# Reshaping an antibody against an N-acetyltransferase

A proline near the N-terminus of the target, an N-acetyltransferase, lies at the heart of this site. All three heavy-chain binding loops of the starting antibody Fv meet its ring, while the light chain reaches a nearby acidic stretch.

Target sequence: MYLRPILPLDRDPLAHLVRRIENFNTSEVDIALELIDEAVQKKDQSSYKIIVALEPEGEEERILGYICFGKTPMTEHTYDLYWIAVDPERRGRGVGNQLLKAMEESLRHNGGRTIRVETSSRETYDGTLEFYTNTGFIMVGRIPKFYQENDDLIILCKTL

Starting design: VH: QVQLVQSGAEVKKPGSSVKVSCKVSGGDDDNYFINWVRQAPGQGLEWMGRIFPNYPITNYAQKFQGRVTITADESTSTAYMELSSLRSEDTAVYYCARQLLYNNSLIWGQGTMVTVSS VL: DIQMTQSPSSLSASVGDRVTITCQASQDIGKYLNWYQHKPGKAPNLLISDGNNPETGVPSRFSGSGSGTHFTFTISSLQPEDIATYYCQHDYYGGSWTFGQGTKLEIK

Every structure and outcome here is a computed prediction, untested in the laboratory. H: and L: mark the antibody's heavy and light chains, unprefixed residues belong to the target, and numbering is sequential along each chain.

## Round 1

What does H:F33K+H:N59G+L:Y92F do to the starting design? H:F33 rests on P5, H:N59 touches Y2 and hydrogen-bonds to the L3 backbone, and L:Y92 meets Y2, P56, E61 and the G58 backbone.

Predicted affinity decreases sharply. The lysine and glycine hold no lasting contact, and the phenylalanine, lacking a hydroxyl, loses the G58 hydrogen bond and only grazes its neighbors. Any of these losses could contribute. The starting design remains the current lead.

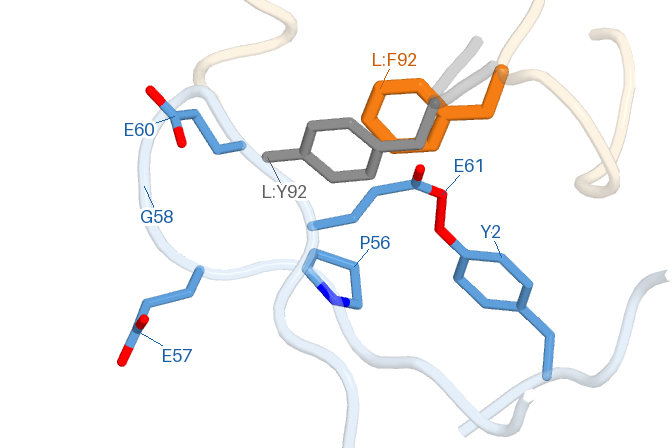
L:Y92F near Y2, P56, G58 and E61, with the old side chain gray, the new one orange and target residues blue. These views use one predicted model apiece and draw its polar contacts as dashes; the text follows the consensus of the predictions, so the two can differ.

## Round 2

Does H:D29S matter, given that this CDR-H1 aspartate has no regular partner on the target?

It is predicted to be very harmful and is dropped. The antibody can no longer be placed reliably, which the contacts do not explain.

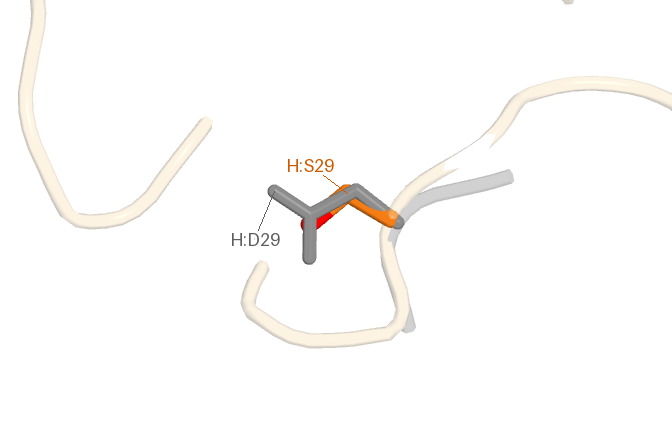
H:D29S, with no target residue close enough to draw.

## Round 3

How does H:N31S+H:F33Y+H:Y55L+L:D91E fare? H:N31 hydrogen-bonds to D44, H:F33 touches P5, and H:Y55 in CDR-H2 covers P5, K49 and I51. L:D91 has no lasting contact.

The set is predicted to improve binding and becomes the current lead. Serine keeps the D44 bond and tyrosine keeps P5. Leucine leaves P5 but retains K49, I51 and backbone bonds to S106 and N110, while the glutamate stays unengaged. L:Y93 gains a backbone bond to R4, although H:R50 loses L3 and H:N59 loses Y2. No single mutation can be credited.

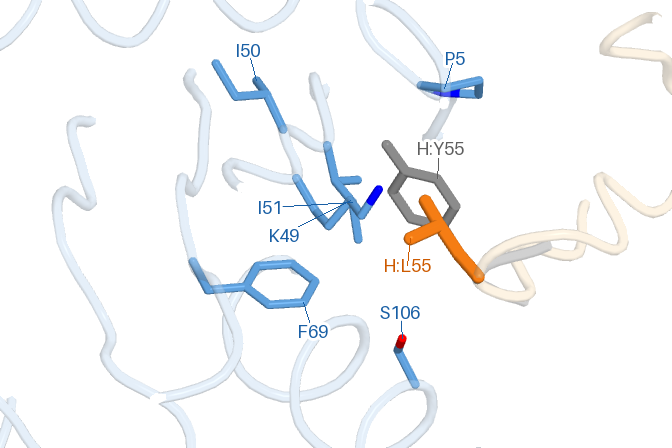
H:Y55L beside P5, K49, I51 and S106.

## Round 4

What follows from H:S31D+H:F52P+H:N59S? The original residues respectively bond to D44, lean on P5 and bond to the L3 backbone.

They are replaced at a large cost in predicted affinity, and no dependable binding arrangement emerges. Aspartate may repel D44, while proline removes an aromatic face and could distort CDR-H2.

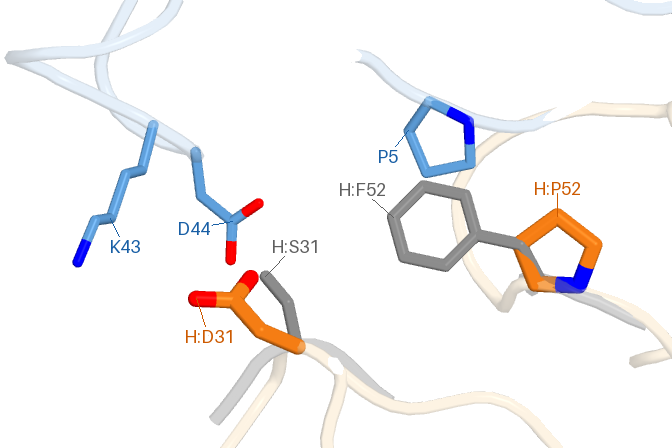
H:S31D+H:F52P overlaid on the earlier design's pose, near P5, K43 and D44.

## Round 5

What happens with H:D29P+H:Y33W+L:G94D? H:D29 is unengaged, H:Y33 lies against P5, and L:G94 skims Y2 and R4.

The combination is predicted to be harmless but no better, so the current lead stays. The larger tryptophan reaches both R4 and P5, the aspartate meets Y2, and the proline brushes D44. Lost hydrogen bonds from H:N59 to L3 and L:Y92 to G58 may offset such gains.

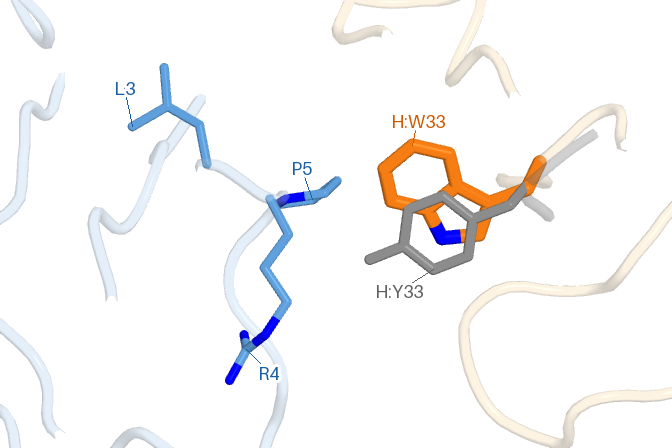
H:Y33W next to L3, R4 and P5.

## Round 6

How does the complex respond to H:I57L+H:L101V+L:Y92V+L:G95F? H:I57 nestles among L3, R4, P5 and I51, and H:L101 touches P5 and L7. L:Y92 meets P56, G58, E60 and E61, while L:G95 grazes Y2.

These mutations are predicted to destabilize it severely, leaving its geometry uncertain. The valines may be too short to replace the old packing, and phenylalanine may crowd CDR-L3.

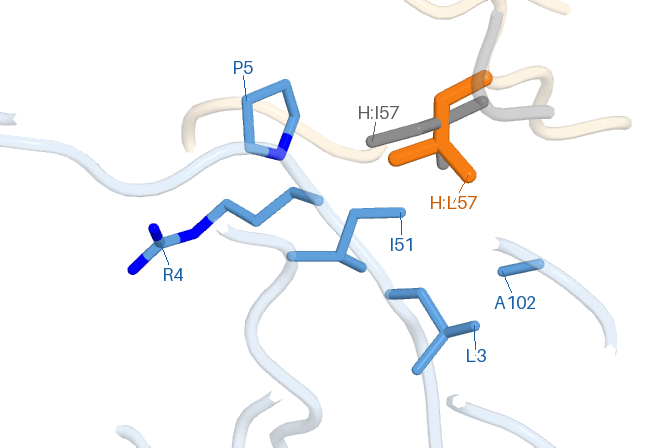
H:I57L among L3, R4, P5 and I51.

## Round 7

What is the effect of H:S31L+H:Y102F+L:Y92N? H:S31 bonds to D44, H:Y102 in CDR-H3 rests on L7, P8 and K43, and L:Y92 lines the acidic stretch.

A steep decrease in predicted affinity follows, without a trustworthy pose. Leucine's side chain cannot hydrogen-bond to D44, and asparagine lacks tyrosine's broad ring, so the conservative H:Y102F need not be the cause.

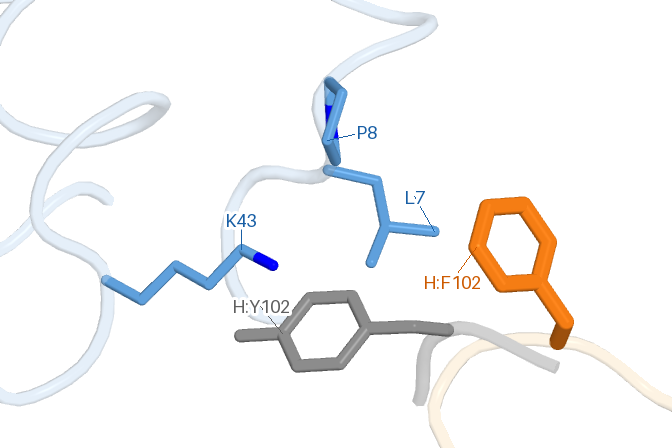
H:Y102F superimposed on the earlier design's pose, beside L7, P8 and K43.

## Round 8

What does H:I57F do alone, putting a ring where isoleucine meets L3, R4, P5 and I51?

It is predicted to impair binding greatly. Phenylalanine keeps L3 and R4 but loses P5 and I51, and the bonds from H:N59 to L3 and L:Y92 to G58 disappear. This spot probably fits a compact, branched side chain better than a flat ring.

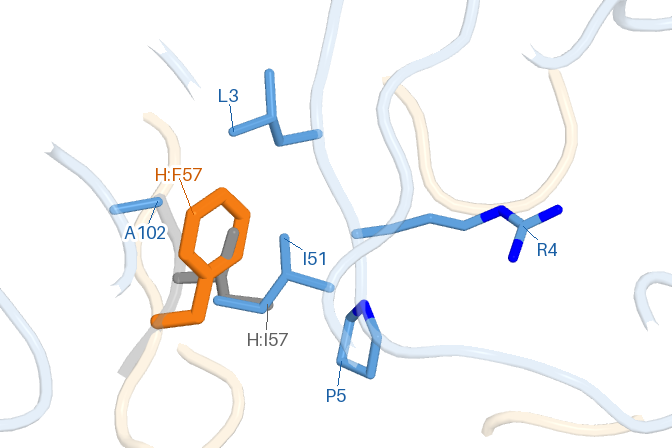
H:I57F with L3, R4, P5 and I51.

## Round 9

Does lengthening an unengaged aspartate, through H:D29E, change anything?

Predicted affinity stays about level, and the mutation is not kept. Glutamate preserves the charge and likewise finds no partner, which may be why so little changes.

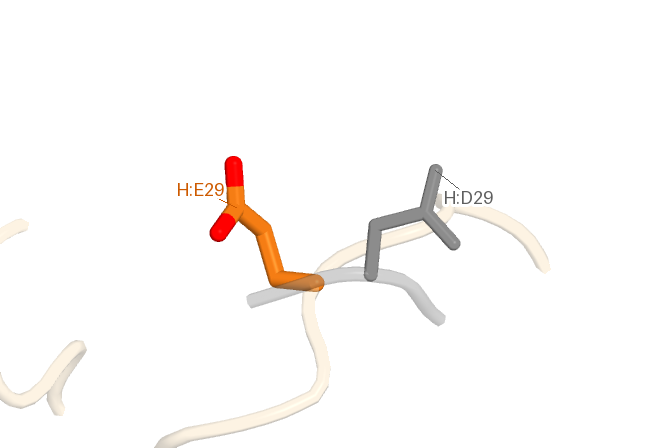
H:D29E, with no target residue within drawing range.

## Round 10

Where does H:F52V+H:L101N+L:G30N take the design? H:F52 and H:L101 both touch P5, the latter also meets L7, and L:G30 brushes E59.

The trio is predicted to be highly harmful, and the antibody's placement becomes unclear. Shrinking one nonpolar partner of P5 and making another polar plausibly weakens the central packing.

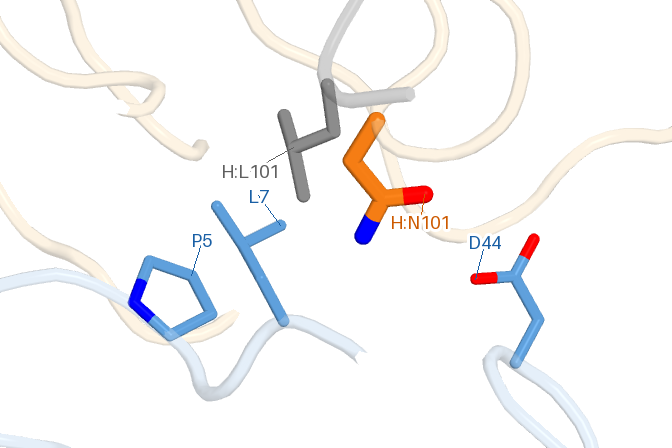
H:L101N near P5, L7 and D44.

## Round 11

What comes of H:F52N+H:P56R+H:L101I+H:Y102W? In CDR-H2, H:F52 touches P5 and H:P56 touches H109. The CDR-H3 pair spans P5, L7, P8 and K43.

Predicted affinity decreases heavily, with no reliable structure to inspect. Losing the phenyl ring at P5 is one possible cause, and reshaping the CDR-H3 surface is another.

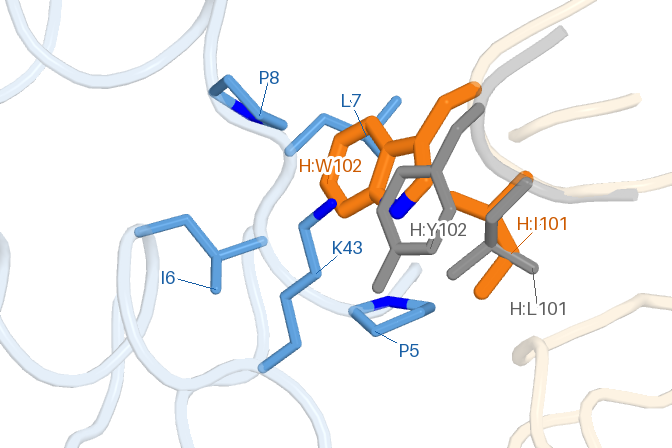
H:L101I+H:Y102W laid onto the earlier design's pose, by P5, L7, P8 and K43.

## Round 12

What about H:P56N, at the proline lying against H109 on a target helix?

This mutation is predicted to stabilize the complex and joins the current lead. Asparagine still rests on H109, while H:L55 loses I51 and its backbone bond to N110. The contacts do not explain the gain, though releasing proline's backbone constraint might let the loop settle more comfortably.

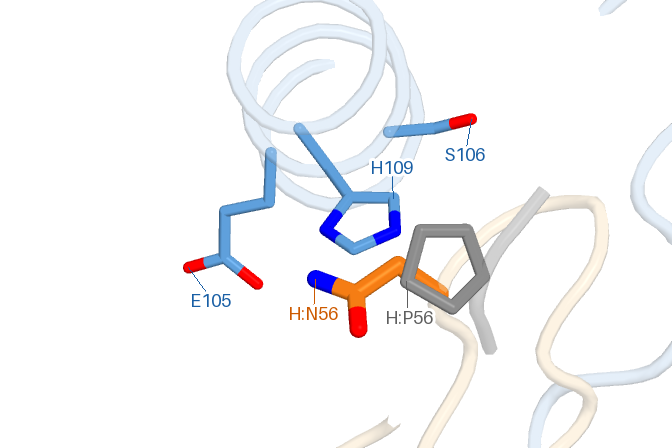
H:P56N alongside E105, S106 and H109.

## Round 13

How does H:D29S+H:L101H+L:Y93L compare? H:D29 has no partner, H:L101 covers P5 and L7, and L:Y93 touches L9 and makes a backbone bond to R4.

Predicted affinity increases, and all three mutations carry forward. Histidine keeps P5 and L7 and adds a hydrogen bond to the I6 backbone. L:L93 touches L7 and makes backbone bonds to Y2, R4 and E61. H:L55 regains P5 as H:Y33 eases away. The new bonds may drive the gain, though no mutation is isolated. H:D29S, predicted to be very harmful in round 2, is tolerated here and grazes D44.

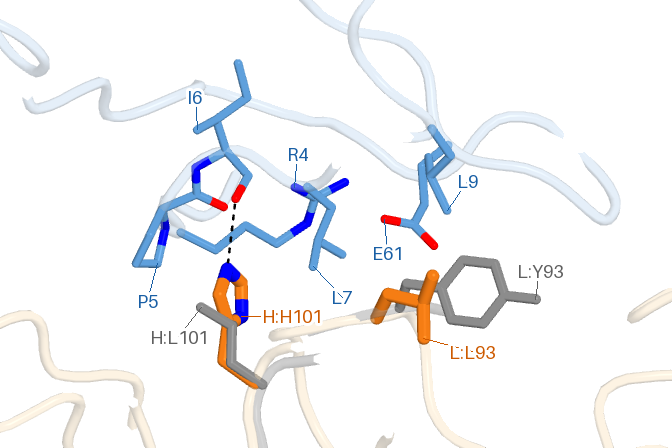
L:Y93L+H:L101H around R4, P5, I6, L7 and E61.

## Round 14

What does H:D30H+H:F52L+H:P53G+L:D28R bring? H:D30 and L:D28 sit near the like charges of D44 and E59, respectively. H:F52 rests on P5, and H:P53 skims H109.

The set is predicted to impair binding severely. Arginine does form a salt bridge with E59, glycine gains a backbone bond to H109, leucine keeps P5 and histidine brushes D44. However, H:I57 loses R4 and P5, and H:Y102 loses P8. Better charge pairing at the rim apparently cannot repay that lost packing.

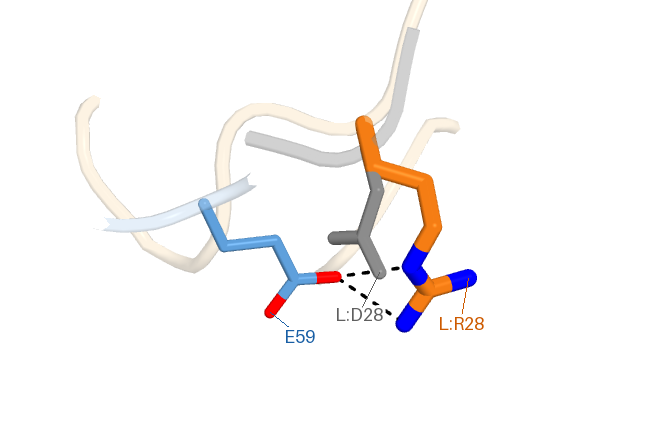
L:D28R beside E59.

## Round 15

What results from H:S31R+H:Y33F+H:H101A+L:G95M? H:S31 bonds to D44, and H:H101 engages P5, I6 and L7. H:Y33 lightly meets R4 and P5, as L:G95 does Y2.

The mutations are predicted to destabilize the complex strongly and are discarded. No clear pose forms. Alanine can supply neither histidine's ring nor its side-chain hydrogen bond, and arginine may be too bulky despite complementing the charge of D44.

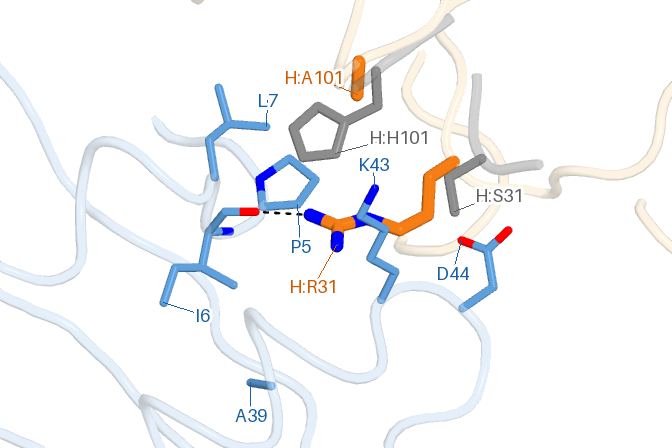
H:S31R+H:H101A near P5, I6, L7 and D44.

## Which design comes out ahead?

The round 13 design is best overall, with predicted affinity far above the start. It carries H:D29S+H:N31S+H:F33Y+H:Y55L+H:P56N+H:L101H+L:D91E+L:Y93L.

Final design: VH: QVQLVQSGAEVKKPGSSVKVSCKVSGGDSDSYYINWVRQAPGQGLEWMGRIFPNLNITNYAQKFQGRVTITADESTSTAYMELSSLRSEDTAVYYCARQLHYNNSLIWGQGTMVTVSS VL: DIQMTQSPSSLSASVGDRVTITCQASQDIGKYLNWYQHKPGKAPNLLISDGNNPETGVPSRFSGSGSGTHFTFTISSLQPEDIATYYCQHEYLGGSWTFGQGTKLEIK

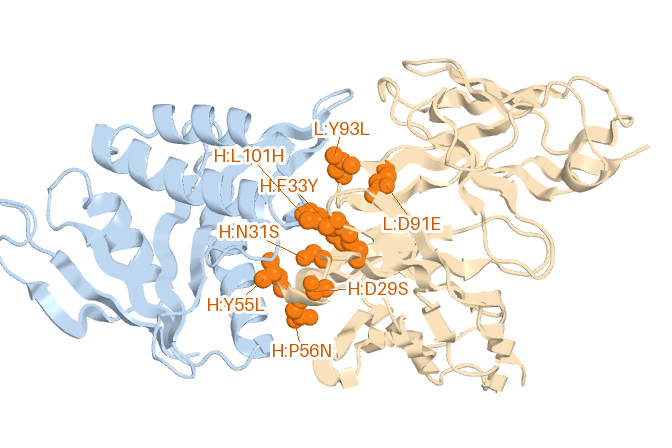
The whole final complex, with the target pale blue, the binder pale orange and side chains that differ from the start as orange spheres.

## What does this target want from a binder?

The predictions favor close, largely nonpolar packing around P5 and L7: branched H:I57 and H:L55, aromatic H:F52 and H:Y102, and a residue such as H:H101 that both packs and hydrogen-bonds to the target's backbone. Around this core they favor small, polar H:S31 at D44, asparagine over proline against H109, H:N59 at the L3 backbone, the ring of L:Y92 by Y2, P56 and E61, and backbone bonding at L:L93.

Among these positions, only H:I57 and H:N56 are supported by single mutations, and the rest are inferred from combinations. The predictions argue against phenylalanine in place of H:I57, against combinations that replace H:F52 or L:Y92, and against trading central packing for a salt bridge at the edge.